Nanobody recognition of an acyl carrier protein

The target was an acyl carrier protein from Bacteroidota: MEMQDFIEKFAFQLEDQNIEINAETNYVQSEFWDSLTAMVVKVMIEDEYGFDIPIDKLNGFISIESLFNYIEENKK

The starting nanobody, numbered sequentially along its chain, was: QVQLVESGGGLVQAGGSLRLSCAASGRTFIPYLSGWFRQAPGKEREFVAAITGSGGKIYYADSVKGRFTISRDNAKNTVYLQMNSLKPEDTAVYYCAAYISGYLGGRRVVKFYWGQGTQVTVSS

Predicted starting complex, target first:
Amino acid sequence: MEMQDFIEKFAFQLEDQNIEINAETNYVQSEFWDSLTAMVVKVMIEDEYGFDIPIDKLNGFISIESLFNYIEENKK
Amino acid sequence: QVQLVESGGGLVQAGGSLRLSCAASGRTFIPYLSGWFRQAPGKEREFVAAITGSGGKIYYADSVKGRFTISRDNAKNTVYLQMNSLKPEDTAVYYCAAYISGYLGGRRVVKFYWGQGTQVTVSS
Repeated sequence: MEMQDFIEKFAFQLEDQNIEINAETNYVQSEFWDSLTAMVVKVMIEDEYGFDIPIDKLNGFISIESLFNYIEENKK
Repeated sequence: QVQLVESGGGLVQAGGSLRLSCAASGRTFIPYLSGWFRQAPGKEREFVAAITGSGGKIYYADSVKGRFTISRDNAKNTVYLQMNSLKPEDTAVYYCAAYISGYLGGRRVVKFYWGQGTQVTVSS
């Protein structure tokens, strides 16, 4: 699993497809982040990577990179 | 355009039950994700329950597991939330939501839809 592929899958979930995100993006603090967006990202992570991330955990990361690293460390 | 309309809210005594409905009007389709969210005064909107499109996978917040049941009637384009054993802490405005994705002219189109909300008040 590659970071750039994860970033692209994350970005695909957003209503505004023109938003630029990268590994350093603090998505939790972004204007696009709300409870529905969080559920959509959680479902994507389970569908694509087979990992059921708790919502409280998903809302606690400071960057997309930190989220990706957590998934890599904890999937399976 | 899609419009979501909630119904079934109201005042109920603790231990009681309510059934919320979320009817979709406009284009008929199955959202990738449908769900219920709630917001109590002074709190952020929080997740309650969700159901995925054709796969039917269901998610609940821990605070409602065993008491609430989400279901979907695709023929009526309606999502339900059966709320049993209600507690005063369930008091909130309940919102239904839908996440829809598709393609228009080869481009991915993503739309988030929210209803206007329905008040649920649980008295002790």

Every structure and binding effect described here was predicted by computation rather than measured.

The first step made the binder changes T52F, A97T and V110D. Thr52 had grazed target Val43, Ala97 had rested on target Leu36, and Val110 had lain against target Glu15. The variant's predicted affinity decreased sharply, and the starting design remained the incumbent. No reliable pose emerged. An aspartate beside the target's glutamate may have caused repulsion, but its effect could not be separated from the others.

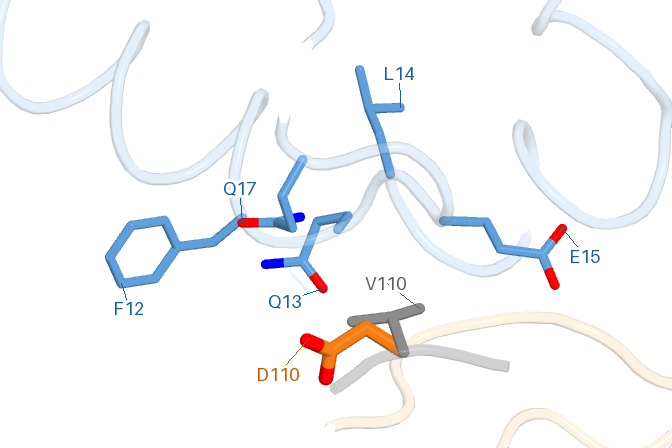
V110D overlaid on the earlier pose near target Gln13, Leu14 and Glu15, with the old side chain gray, the new one orange and target residues blue. Each close-up shows one of several predicted models, with close polar atoms joined by dashes; a bond that most other predictions lack is treated as absent in the text.

The next step paired A97Q, next to target Leu36, with F112I, replacing a ring that had touched target Glu15, Leu36 and Thr37. Computed affinity roughly matched that of the incumbent, which was kept. Gln97 still met Leu36, and Ile112 preserved a backbone hydrogen bond to Glu15 but no longer reached Thr37. Binder Leu33 also lost its packing. The contacts did not explain why these losses cost so little.

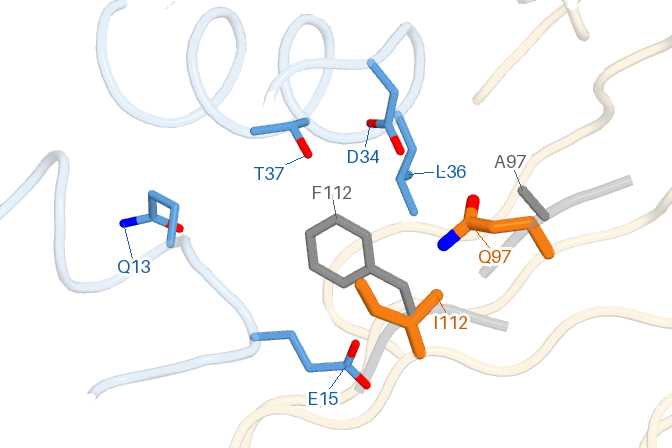
F112I and A97Q beside target Glu15, Leu36 and Thr37.

K111R replaced a binder lysine that had only brushed target Glu15. The change was predicted to be essentially binding-neutral and was not adopted. Arginine engaged Glu15 just as faintly, while binder Leu33 lost touch with target Val43. Exchanging positive residues at the edge of the interface probably mattered little.

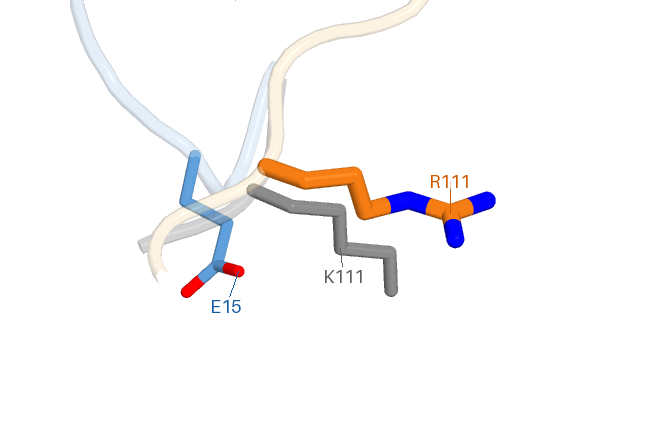
K111R beside target Glu15.

K57R and R108H came together. Binder Lys57 had formed a salt bridge with target Glu46, while Arg108 had leaned on target Phe12 and hydrogen-bonded to its backbone. This variant was expected to bind the target better, and it became the incumbent. Arg57 bridged to target Asp47 instead, and His108 stayed against Phe12 without the hydrogen bond. Arginine's broad charged group may have suited the acidic patch, although neither change was tested alone.

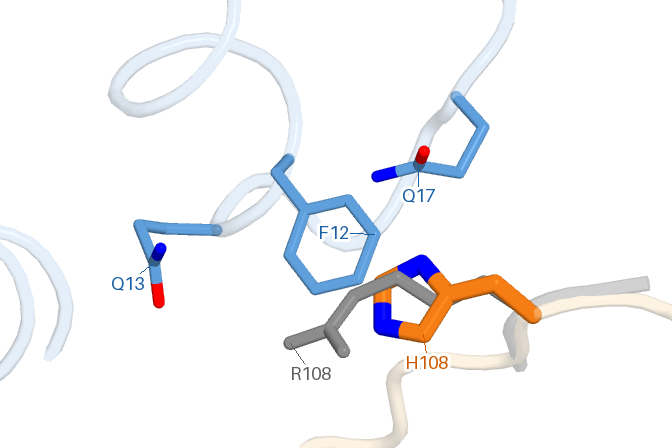
R108H near target Phe12, Gln13 and Gln17.

R57H then replaced the arginine paired with target Asp47. The predicted effect was weaker binding, so Arg57 stayed. Histidine made only glancing contact with target Glu46 and Asp47. Being shorter and mostly uncharged at neutral pH, it probably lacked both the reach and the charge for a salt bridge.

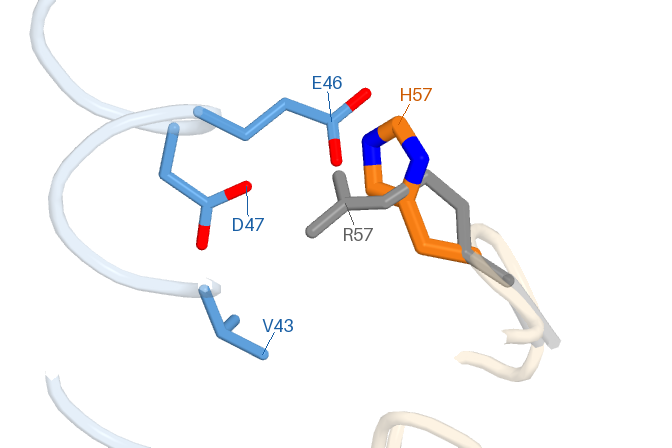
R57H near target Val43, Glu46 and Asp47.

The following step combined R57Q, Y59S and F112Y. Arg57 had bridged to target Asp47, Tyr59 had covered target Met39, Lys42 and Val43 while hydrogen-bonding to Glu46, and Phe112 had met target Glu15, Leu36 and Thr37. The prediction was a far worse binder, and the incumbent stood. Gln57 lost the bridge, Ser59 kept only the hydrogen bond, and binder Tyr32 let go of Val43 and Asp47. Tyr112 added a hydrogen bond to the backbone of target Gln13, apparently too little to offset the losses along the helix.

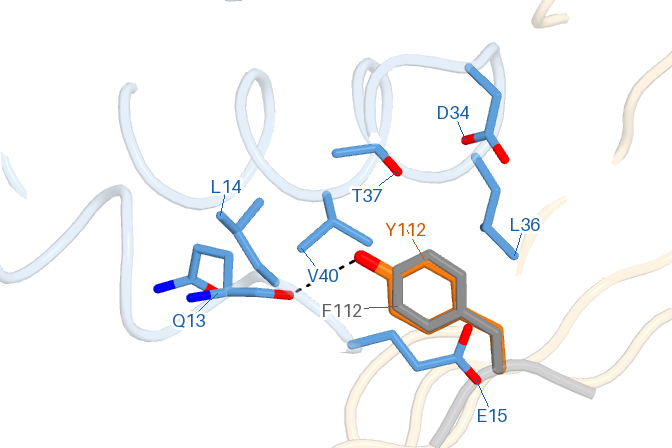
F112Y among target Gln13, Glu15, Leu36 and Thr37.

L33N and T52I altered binder residues that both touched target Val43, with Leu33 also reaching target Met39 and Val40. Modelled affinity decreased greatly, and neither change was kept. The variant could not be placed with confidence. A polar amide may have been costly on this hydrophobic surface, or isoleucine may have crowded it.

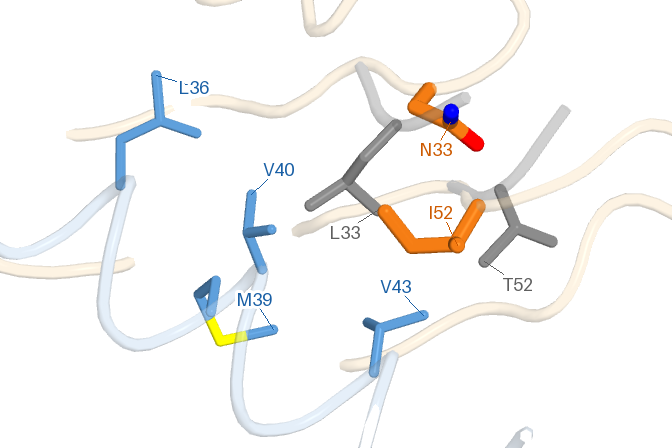
L33N and T52I overlaid on the earlier pose near target Met39, Val40 and Val43.

Y99H replaced a binder tyrosine that had lain against target Gln13 and Val40, hydrogen-bonding to the glutamine's side chain and backbone. Predicted affinity increased relative to the incumbent, and the change was carried forward. His99 retained those bonds and the Val40 contact, though it no longer pressed against Gln13. Binder Tyr32 gained contact with Val40 and a hydrogen bond to the backbone of target Met44. The smaller ring may have let its neighbours settle closer while still satisfying the glutamine.

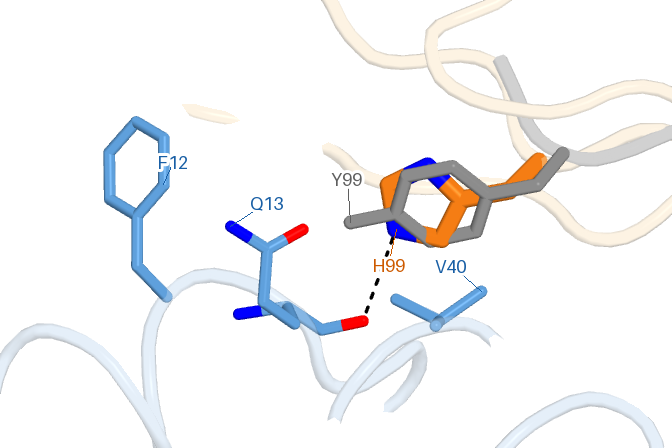
Y99H near target Phe12, Gln13 and Val40.

Y32F, L33I and Y103M followed. Binder Tyr32 had touched target Gln13, Val40 and Val43 and hydrogen-bonded to Asp47 and the Met44 backbone. Leu33 had covered target Met39, Val40 and Val43, while Tyr103 had skimmed target Phe12. The combination was a predicted loss for binding and was set aside. Phe32 lacked the tyrosine's hydrogen bonds, Ile33 missed Met39, and Met103 found no lasting partner. Removing the hydroxyl at position 32 was a plausible cause, though not an isolated one.

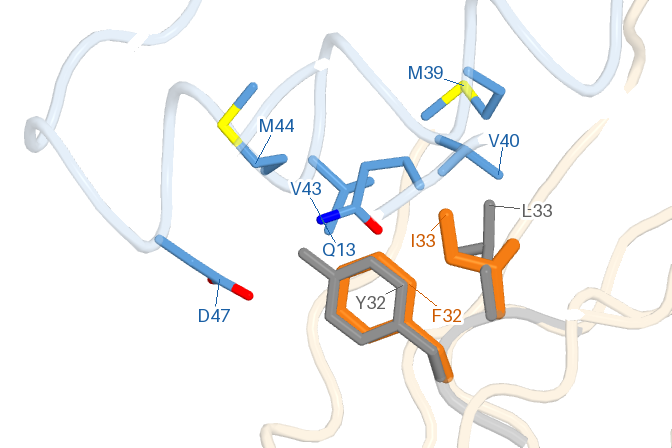
Y32F and L33I near target Met39, Val40, Val43, Met44 and Asp47.

Y59S was next made alone, replacing the binder ring that spanned target Met39, Lys42 and Val43 and hydrogen-bonded to Glu46. This variant was expected to bind far worse, and Tyr59 was retained. Serine hydrogen-bonded to Lys42 but supplied none of the packing, and binder Tyr32 lost contacts too. New contacts from binder Phe47 and Ala50 did not compensate. The tyrosine probably both covered the helix and steadied the surrounding interface.

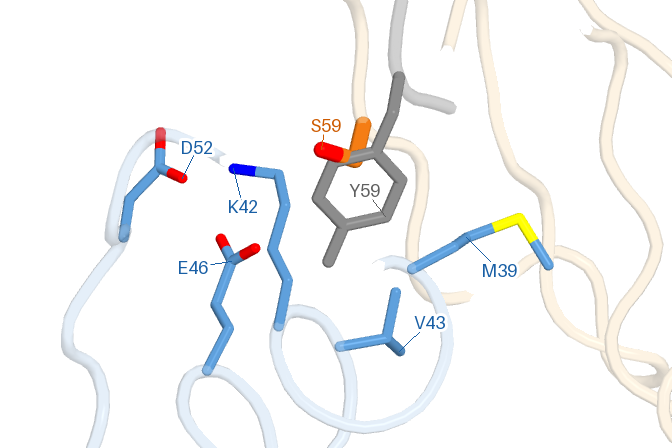
Y59S near target Met39, Lys42, Val43 and Glu46.

A97T, also alone, changed the binder alanine resting on target Leu36. The computed effect was weaker binding, so alanine stayed. Threonine still touched Leu36, and the contacts offered no explanation. Since the larger glutamine had been tolerated alongside F112I, branching close to the backbone seemed a likelier problem than size.

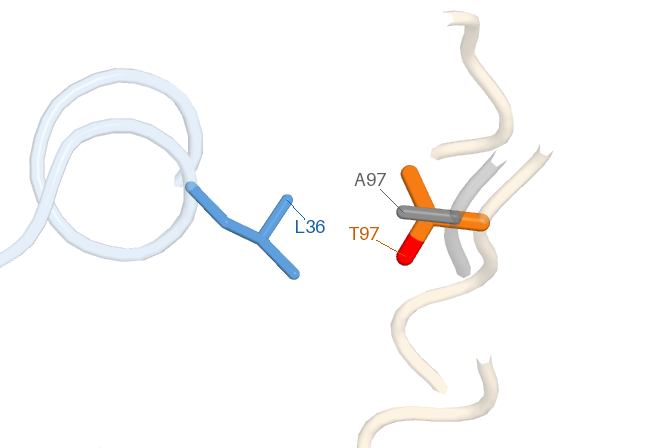
A97T beside target Leu36.

Another step joined T52V, G55R and F112H. Thr52 had met target Val43, Gly55 had had no regular partner, and Phe112 had sat against target Glu15, Leu36 and Thr37. The prediction was a better binder, which became the incumbent. Val52 and His112 kept their predecessors' contacts, while Arg55 did not steadily engage the target. Binder His99 gained packing against target Gln13, although binder Tyr32 and Leu33 gave up some contacts. Valine may have suited the nonpolar Val43, and histidine its partly polar surroundings, but no single change could be credited.

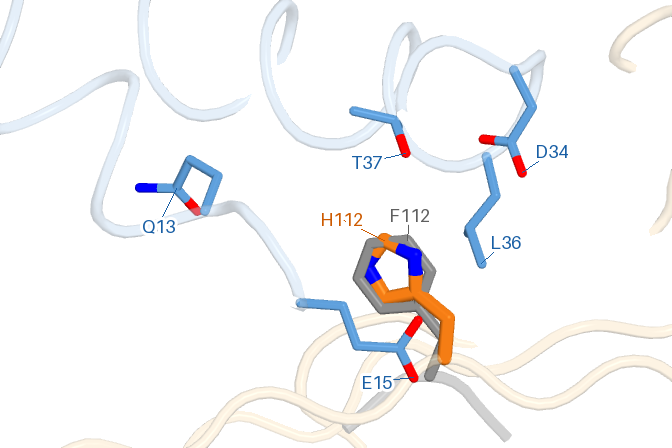
F112H among target Glu15, Asp34, Leu36 and Thr37.

H108I, V110L and H112N all fell in the binder's CDR3 loop. His108 had touched target Phe12 and hydrogen-bonded to Gln17, Val110 had lain along target Gln13, Leu14 and Glu15, and His112 had met target Glu15, Leu36 and Thr37. Predicted affinity decreased, and the incumbent held. Ile108 scarcely reached Phe12, Leu110 shifted to Gln17, and Asn112 lost Thr37. Together the changes seemed to loosen the loop's fit.

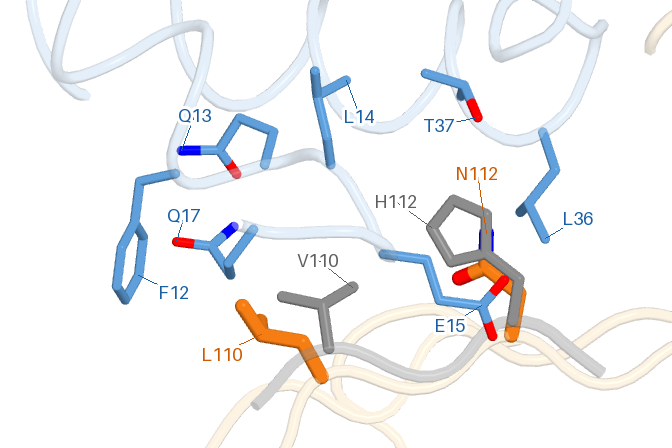
H112N and V110L near target Glu15, Gln17, Leu36 and Thr37.

A97M and H99G replaced the binder alanine on target Leu36 and the histidine on target Gln13 and Val40. Computed affinity fell far below that of the incumbent, which stayed. With no dependable pose, the cause was uncertain. Glycine may have left a cavity and made the loop more flexible, while methionine's part was unknown.

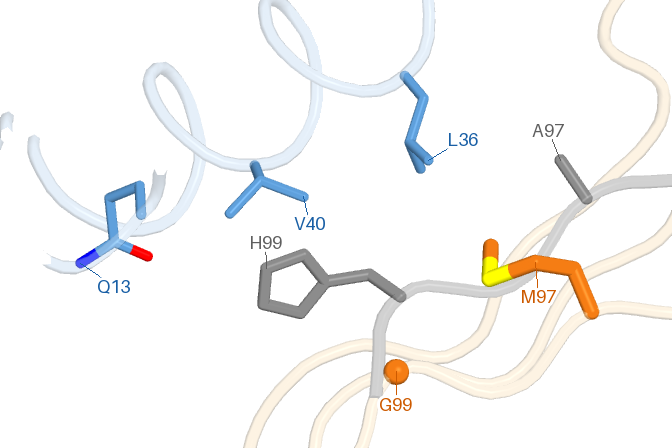
H99G and A97M with target Gln13, Leu36 and Val40.

Y59F and H108T changed binder residues that had hydrogen-bonded to target Glu46 and Gln17, respectively. The pair was a modelled loss for binding and was not kept. Both bonds disappeared. Phe59 still covered target Met39 and Val43 but not Lys42, and Thr108 touched only target Phe12. Nonpolar contact alone was apparently insufficient at one or both positions.

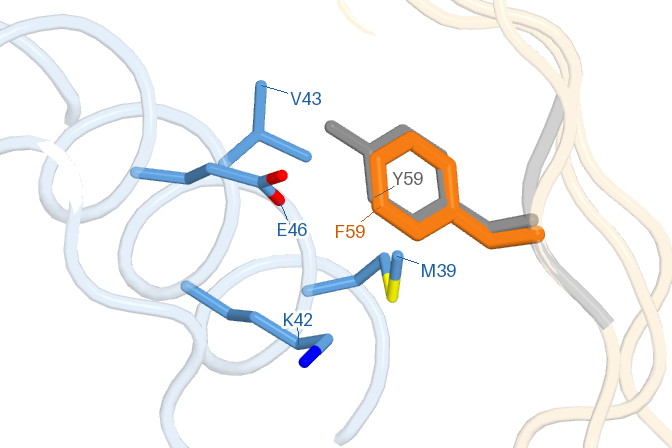
Y59F near target Met39, Lys42, Val43 and Glu46.

Y103L and V110F replaced the binder tyrosine that grazed target Phe12 and the valine lying along target Gln13, Leu14 and Glu15. The variant was predicted to bind much worse, leaving the incumbent in place. Leu103 made no persistent contact, Phe110 turned to Phe12, and binder His108 lost its bond to target Gln17. The bulky ring probably could not occupy valine's place, although Y103L may have contributed.

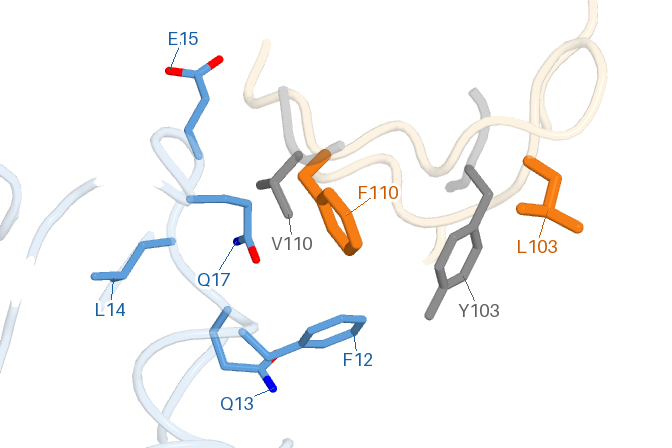
V110F and Y103L near target Phe12, Gln13, Leu14 and Glu15.

L33T, V110L and K111R were then combined. Leu33 had rested on target Met39 and Val40, Val110 had followed target Gln13 through Glu15, and Lys111 had brushed that glutamate. The expected effect was far weaker binding, and the changes were dropped. No trustworthy pose was found. Because K111R had earlier been about neutral, suspicion fell on reduced hydrophobic cover at position 33 and added bulk at 110.

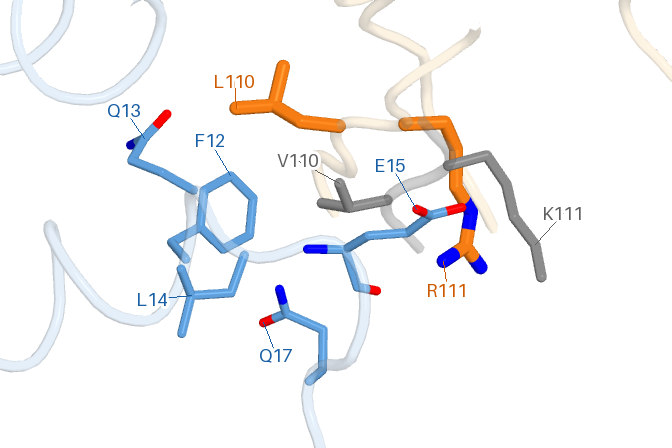
V110L and K111R overlaid on the earlier pose near target Gln13, Leu14 and Glu15.

The best design overall carried T52V, G55R, K57R, Y99H, R108H and F112H. It was predicted to bind far better than the starting nanobody, with a confidently modelled interface. Its sequence was: QVQLVESGGGLVQAGGSLRLSCAASGRTFIPYLSGWFRQAPGKEREFVAAIVGSRGRIYYADSVKGRFTISRDNAKNTVYLQMNSLKPEDTAVYYCAAHISGYLGGRHVVKHYWGQGTQVTVSS

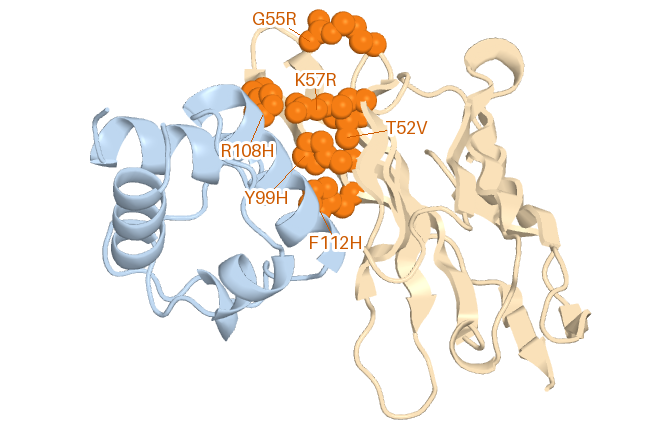
The final complex, with the target pale blue, the binder pale orange and side chains that differ from the start as orange spheres.

The predictions favored a binder that covered the target's hydrophobic helix face and paired with the acidic residues beside it. Binder Leu33, Val52 and Ala97, with framework Phe37, Phe47 and Trp114, covered target Leu36, Met39, Val40 and Val43. Binder tyrosines at 59 and 32 added both a ring for packing and a hydroxyl for target Glu46 and Asp47, with the clearest evidence at 59. Position 57 called for a long, positive side chain.

Along target Phe12 through Gln17, the predictions favored compact polar rings at binder positions 99, 108 and 112, with a small valine at 110. Of those histidines, only His99 showed its benefit in isolation. Single changes argued against serine at 59, histidine at 57 and threonine at 97. Combined changes warned, less certainly, against polar residues at 33, residues larger than valine at 52, glycine at 99, acidic or bulkier residues at 110, and removal of the hydroxyl at 32 or 59.